# Nanobody design against the hydrogenase assembly chaperone HypC/HupF

This site on HypC/HupF, a hydrogenase assembly chaperone from Actinomycetes, poses a problem of mixed chemistry. Leucine, isoleucine and alanine side chains lie among acidic groups, a histidine and exposed backbone. A binder has to cover the nonpolar surface while offering partners to any polar atoms it takes out of water.

The target sequence, which may be one domain of the protein: MSDCPDGVCLTCSDAAVAARVRRLLDDDLAVVDTAAGPQEVSVALVEVRPGDVVLVHAKEAIAVTERAS

The starting nanobody (VHH): EVQLLESGGGEVQPGGSLRLSCAASGFTVSEAPMSWYRQAPGKQREWVSYIGPSGNTVYAESVKGRFTISRDNAKNTLYLQMSSLRAEDTAVYYCAKYNLSYYDGRRRDRSIVWGQGTLVTVKP

Folding the sequences together gives this model.
């Protein structure tokens, strides 16, 4: 009821969601870990590495909030 | 054409406060996700704060509790209220507007519009 219909909040609200980068894919995509499980998001606007935490809005990583050490 | 003009930077003593402004044109600030970034000399640009269209806010850990992002929709302006400033806050501050084009088949339409930046110097 309080979540998106697909169990993924990345597209159903204006709220940005923190997600950890699991691995990079071709074409500026990445798999990120969310509370609803792994999701594919665009990383075209940021430079990220596996382990970084990104802020995701509408399946787009818009900021890096924490770098993996 | 989207344009962002930052102002309000200057020199300030440690513990002091400044309010940065980002006057926007070509879009409505309440309808776009926006952020403040900063870049200290010799360092990479780093994210500082975010405000979404709904008004939800997120802050980098290093500024949480000291900085407040806000906007004035009547003036179409984004703000960053900075307090308890420290030497490590010295940087050029940029406002940013995200262009997010969802599932339109043209991935290169996703971009960030940057302002020219405003310098904040926290004196020793």

All structures and binding outcomes here are computed, and none has been checked by experiment. Numbering is sequential along each chain and follows no antibody scheme. A script chooses the mutations, always in the binder, and each variant is built on and compared with the baseline, the best design so far.

## CDR2 and CDR3 over the target's strands

Variant 1 changes Y to A at position 50, Y to K at position 98 and R to K at position 110. In CDR2, Y50 lies against target A16, L55 and I62 and hydrogen bonds to H57. In CDR3, Y98 touches target I62 and bonds to its backbone, while R110 forms a salt bridge with target E60. Predicted binding is weaker. No reliable pose emerges, plausibly because two rings that cover nonpolar surface are gone.

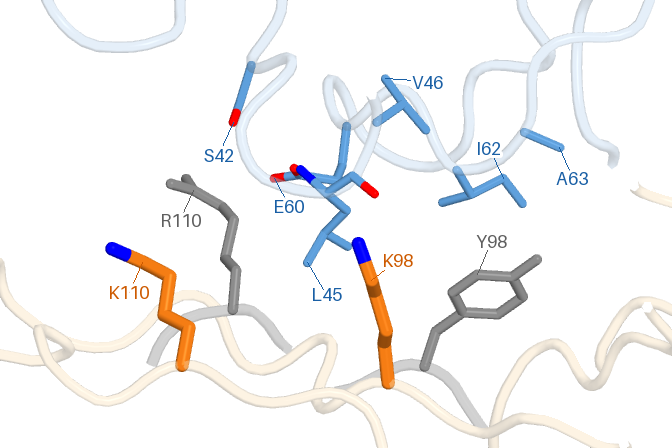
Y to K at position 98 and R to K at position 110, laid onto the baseline pose near target E60 and I62, with old side chains gray, new ones orange and target residues blue. Each close-up shows one of several predicted models, with close polar atoms joined by dashes; the text goes by what most predictions agree on, which may be fewer bonds.

Variant 2 combines Y to F at position 50, P to L at position 53 and Y to R at position 98. Both tyrosines contact target I62, whereas P53 in CDR2 only grazes target D14 and H57. The variant is inferior by the score, and its placement is uncertain. Phenylalanine lacks the hydrogen-bonding hydroxyl and arginine brings charge to a nonpolar spot, but any of the three mutations could be responsible.

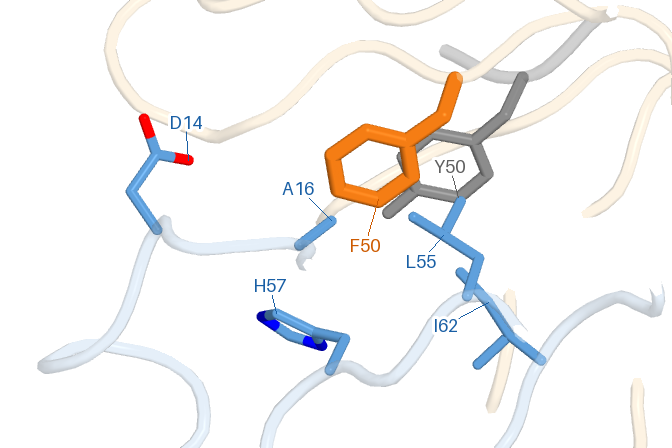
Y to F at position 50, with target A16, L55, H57 and I62.

Variant 3 pairs Y to E at position 50 with P to L at position 53, replacing the ring over target L55 and I62 and the proline near target D14. Predicted binding is much weaker. The model settles on no pose; one likely cost is a carboxylate where the ring covered hydrocarbon.

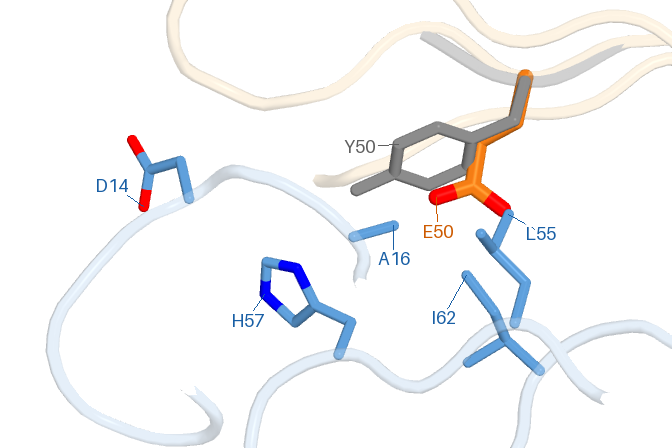
Y to E at position 50, laid onto the baseline pose beside target L55, H57 and I62.

## The rim of the interface

Variant 4 makes P to R at position 53, beside target D14, and R to S at position 110, the salt-bridge partner of target E60. Predicted binding is about the same, and the baseline stays. R53 rests against target D14 with a backbone hydrogen bond, while S110 touches target L45 and hydrogen bonds to E60. These contacts may offset the lost charge pair.

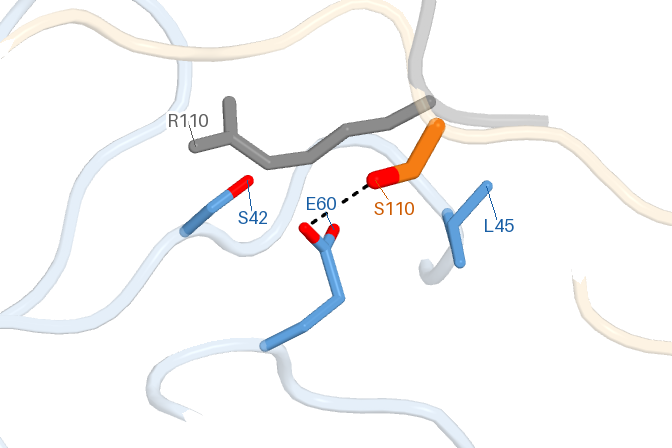
R to S at position 110, with target S42, L45 and E60.

Variant 5 introduces V to F at position 58 in CDR2 and Y to M at position 102 in CDR3. The valine touches target L55, and the tyrosine target A58. By the score, the variant is level with the baseline and is not kept. F58 reaches target A16 as well as L55, but M102 has no lasting contact, so a gain and a loss may cancel.

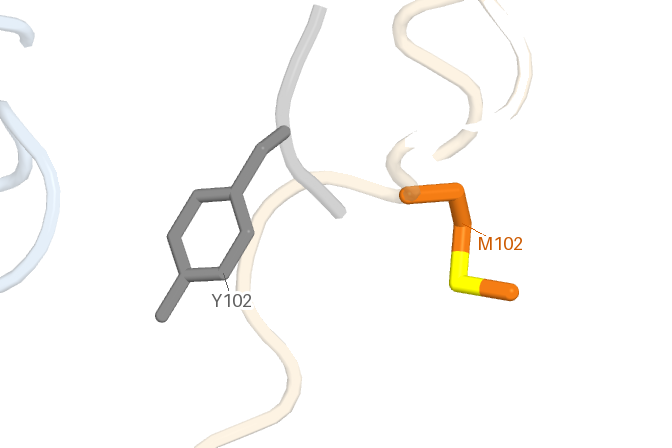
Y to M at position 102, with the baseline binder laid onto the variant's pose.

## Around target D14, H57 and I62

Variant 6 carries P to S at position 33, S to Y at position 54 and L to N at position 100. P33 in CDR1 brushes target H57, S54 in CDR2 meets target D14 with a backbone hydrogen bond, and L100 in CDR3 sits against target H57, E60 and I62. Predicted binding is weaker, with no dependable pose. Asparagine may cover I62 poorly, or tyrosine may crowd the D14 loop.

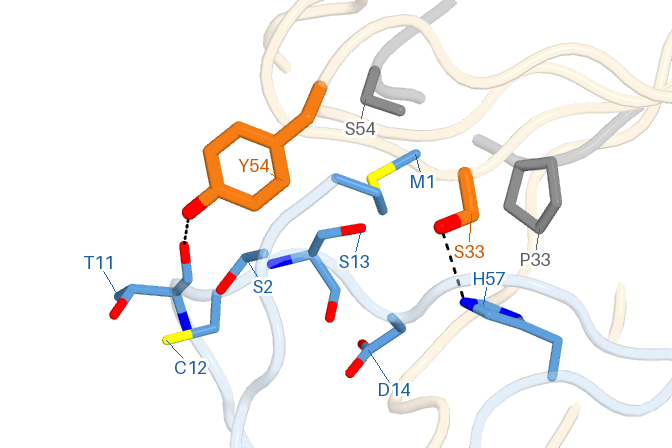
S to Y at position 54 and P to S at position 33, with target C12, S13, D14 and H57.

Variant 7 has Y to I at position 50, S to R at position 54 and S to Y at position 111. Y50 spans target A16, L55, H57 and I62, S54 contacts target D14, and S111 in CDR3 just reaches target L45. This combination is inferior by the score and cannot be placed reliably. Hydrophobicity alone may be insufficient at position 50, although the two enlarged serine sites could also be the cause.

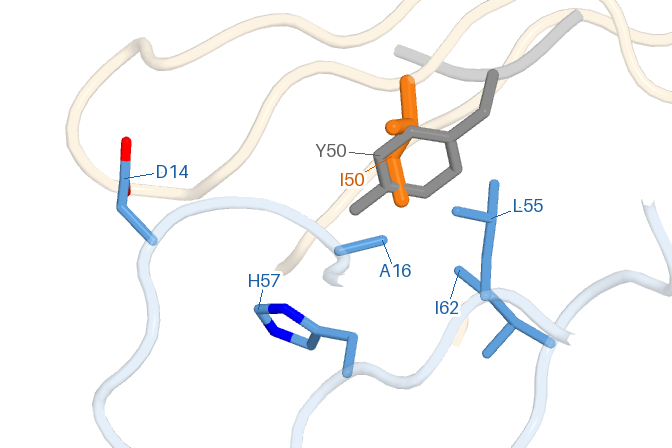
Y to I at position 50, with target A16, L55, H57 and I62.

Variant 8 changes Y to F at position 98 and L to D at position 100, both of which contact target I62. The result is much weaker predicted binding. Without a trustworthy pose, the explanation rests on chemistry: phenylalanine has no hydroxyl to offer the I62 backbone, and aspartate would put negative charge near target E60.

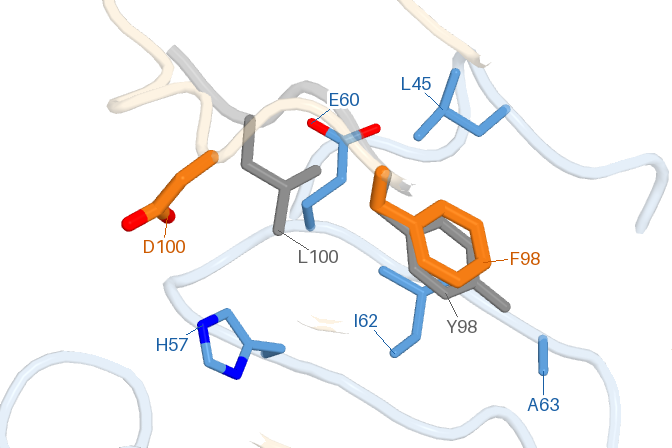
L to D at position 100 and Y to F at position 98, laid onto the baseline pose near target H57, E60 and I62.

## The flank at target L45

Variant 9 makes R to S at position 110 and S to D at position 111, replacing the partner of target E60 and a marginal contact with target L45. Predicted binding is essentially unchanged, and neither mutation is kept. The pose shifts, with S110 touching both target residues and hydrogen bonding to E60, while D111 remains peripheral. The salt bridge again appears replaceable.

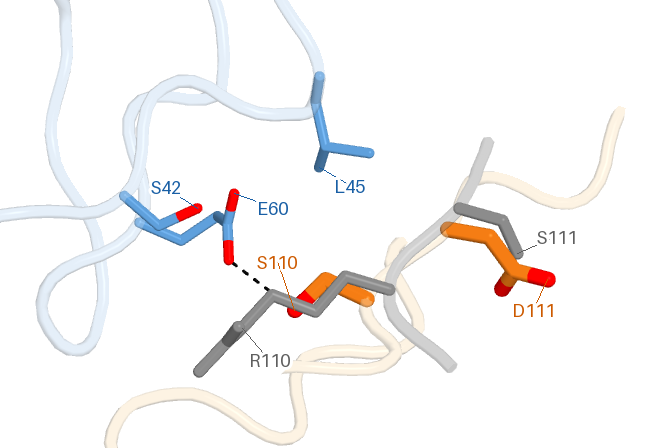
R to S at position 110 and S to D at position 111, with target S42, L45 and E60.

## The patch at target A16, L55 and I62

Variant 10 combines Y to I at position 50, V to M at position 58 and Y to M at position 98. Between them, the original residues cover target A16, L55 and I62. Predicted binding is weaker, and the pose is unresolved. All three replacements are nonpolar, which suggests that the tyrosines' shape or hydrogen bonds matter too.

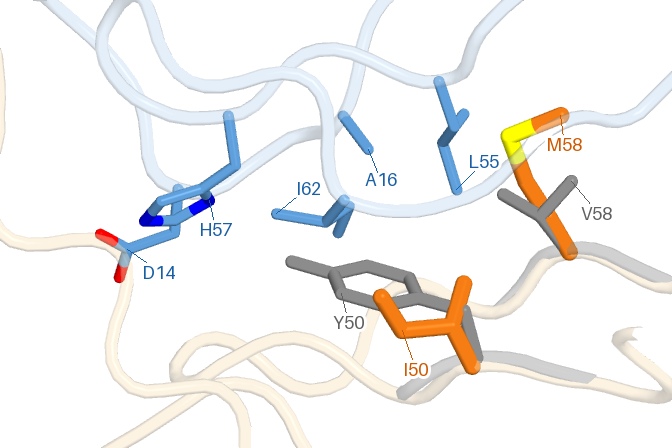
Y to I at position 50 and V to M at position 58, laid onto the baseline pose by target A16, L55 and I62.

Variant 11 pairs N to F at position 56 with Y to A at position 98. N56 in CDR2 skims target D14, A15 and A16, and Y98 bonds to the backbone of target I62. The variant is far inferior by the score. No convincing pose forms, probably because alanine supplies neither ring nor hydroxyl, though the bulky F56 may contribute.

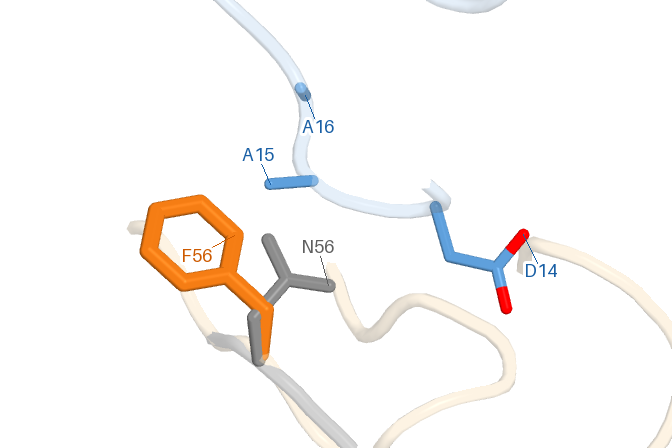
N to F at position 56, laid onto the baseline pose beside target D14, A15 and A16.

## CDR3 beside target H57 and E60

Variant 12 introduces G to S at position 52, L to I at position 100 and D to S at position 104. G52 in CDR2 scarcely meets target D14, L100 lies on target H57, E60 and I62, and D104 in CDR3 has no stable partner. Predicted binding is comparable, so the baseline stands. S52 gains a hydrogen bond to target D14, while I100 touches target L45 and E60 but leaves H57 and I62, possibly an even trade.

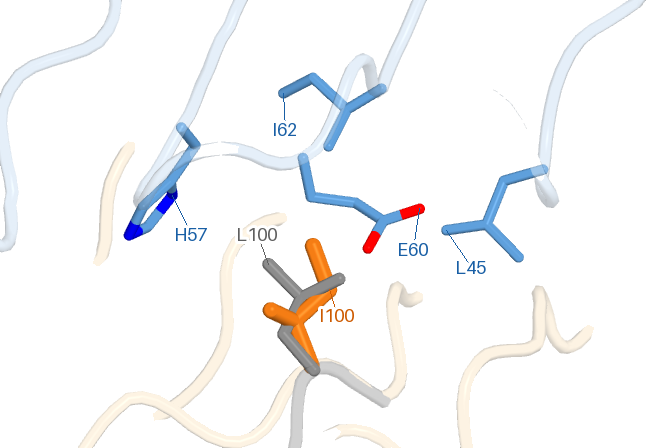
L to I at position 100, with target L45, H57, E60 and I62.

Variant 13 has V to I at position 58, L to H at position 100 and Y to M at position 102. The old residues touch target L55, the H57/E60/I62 cluster and A58, respectively. It roughly ties by the score, leaving the starting design as baseline. I58 keeps target L55, H100 hydrogen bonds to the side chain and backbone of target H57, and M102 touches target T11 and A58. Binder Y103 also gains contacts with target L29, S42 and A58. These additions do not explain the flat result.

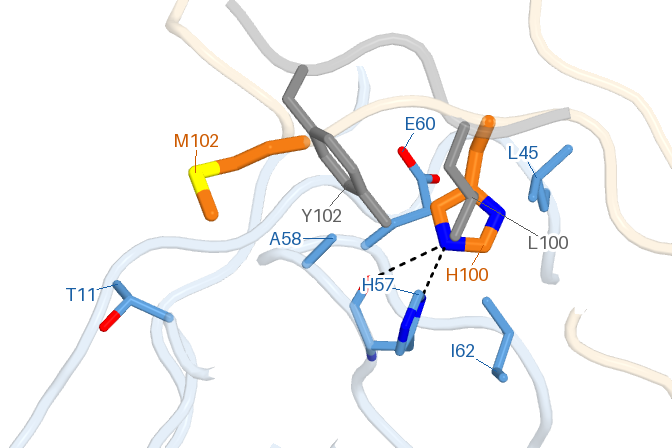
L to H at position 100 and Y to M at position 102, with target T11, H57, A58 and E60.

## CDR2 and its neighbors along target D14 and L55

Variant 14 makes P to L at position 33, S to Q at position 54 and D to G at position 104. P33 lightly touches target H57, S54 contacts target D14, and D104 has no consistent contact. Predicted binding is stronger, and all three mutations enter the baseline. L33 now rests on target H57, Q54 preserves the D14 contacts, and G104 stays free. Fuller coverage of H57 is a plausible cause, but removing a negative charge near an acidic target could also help.

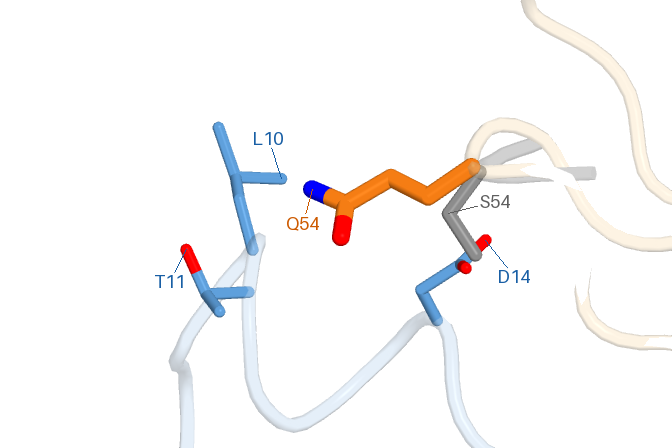
S to Q at position 54, with target L10, T11 and D14.

Variant 15 adds G to S at position 52, at the edge of target D14, and V to E at position 58, against target L55. Predicted binding is much stronger, and this becomes the baseline. S52 hydrogen bonds to D14, and E58 still lies on L55, presumably through its methylene groups. Elsewhere, L33 reaches target I62, Y50 bonds to the backbone of target A16, and Q54 touches target S13, suggesting a closer overall fit. S52 brings no net gain in variant 12, so the benefit may depend on E58 or on the other surrounding mutations.

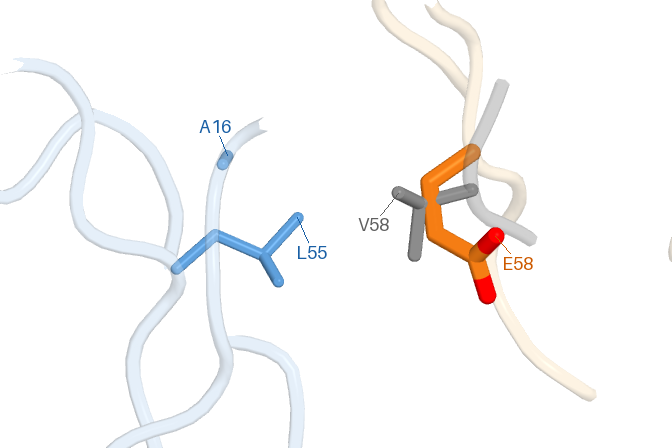
V to E at position 58, with target A16 and L55.

Variant 16 changes E to T at position 58 and R to K at position 107. E58 contacts target L55, while R107 in CDR3 has no persistent partner in this baseline. By the score, the variant is far inferior and is dropped. T58 retains L55, and K107 touches target D27 and forms a salt bridge with D28. However, the pose shifts, and the contacts just gained by L33, Y50 and Q54 disappear. Either losing the glutamate or forming the new charge pair may unseat the binder.

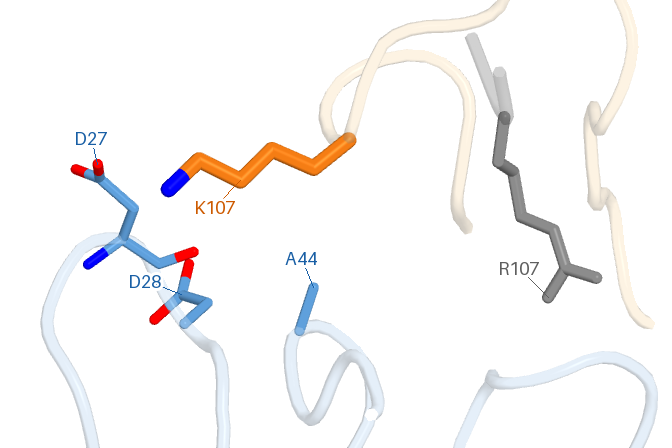
R to K at position 107 near target D27, D28 and A44, with the baseline binder laid onto the variant's pose.

Variant 17 carries S to R at position 52, Q to K at position 54 and G to N at position 104. S52 bonds to target D14, Q54 bonds to the backbone of target C12 and D14, and G104 has no regular contact. Predicted binding is much weaker, and no pose is reliable. Although D14 is acidic, long positive side chains may fit poorly into its close network of hydrogen bonds.

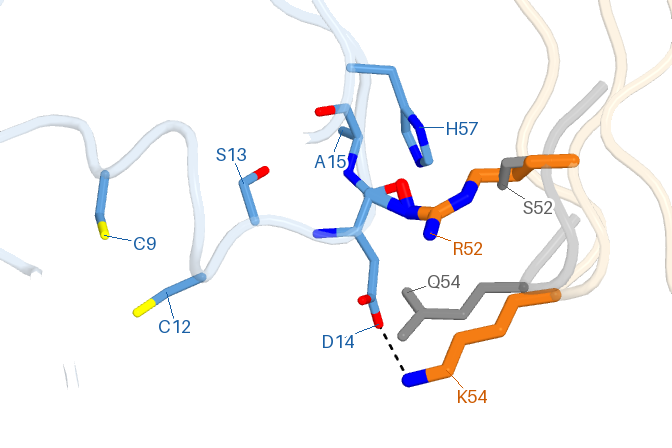
S to R at position 52 and Q to K at position 54, with target C12, S13, D14 and H57.

## The whole interface

The best design overall is variant 15: EVQLLESGGGEVQPGGSLRLSCAASGFTVSEALMSWYRQAPGKQREWVSYISPQGNTEYAESVKGRFTISRDNAKNTLYLQMSSLRAEDTAVYYCAKYNLSYYGGRRRDRSIVWGQGTLVTVKP

It differs from the start by L33, S52, Q54, E58 and G104. Its predicted binding is much stronger than that of the starting design, and the modelled interface is moderately confident.

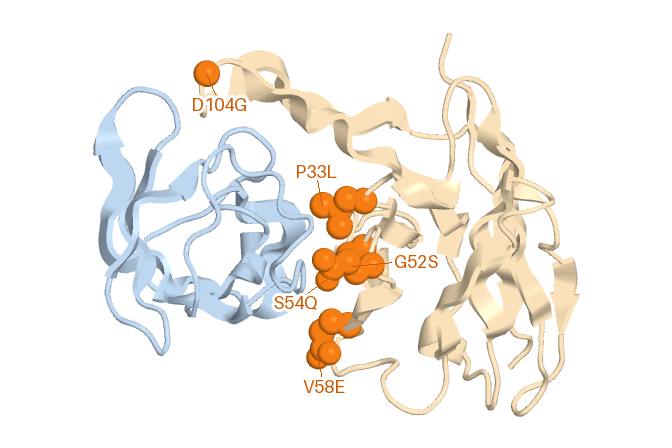
The final complex, with the target pale blue, the binder pale orange and side chains that differ from the start as orange spheres.

The predictions favor tyrosines at binder positions 50 and 98, which cover the surface around target L55 and I62 and bond to the backbone of A16 and I62. Every variant replacing either has weaker predicted binding, though always alongside other mutations. Framework Y37 bonds to the backbone of target I62, W47 covers target L55, A63 and T65, and I112 in CDR3 touches target L45; these three are untested.

Around this core, the favored combination is leucine at 33 over target H57 and I62, neutral hydrogen-bonding residues at 52, 54 and 56 along the target's D14 loop, and glutamate at 58 against target L55. Position 100 appears to accept leucine, isoleucine or histidine, and position 110 can meet target E60 with arginine or serine.

The predictions disfavor combinations with aspartate or asparagine at 100, or with long basic side chains at 52 and 54. They also suggest that a new peripheral salt bridge is worth little if the central contacts loosen as it forms.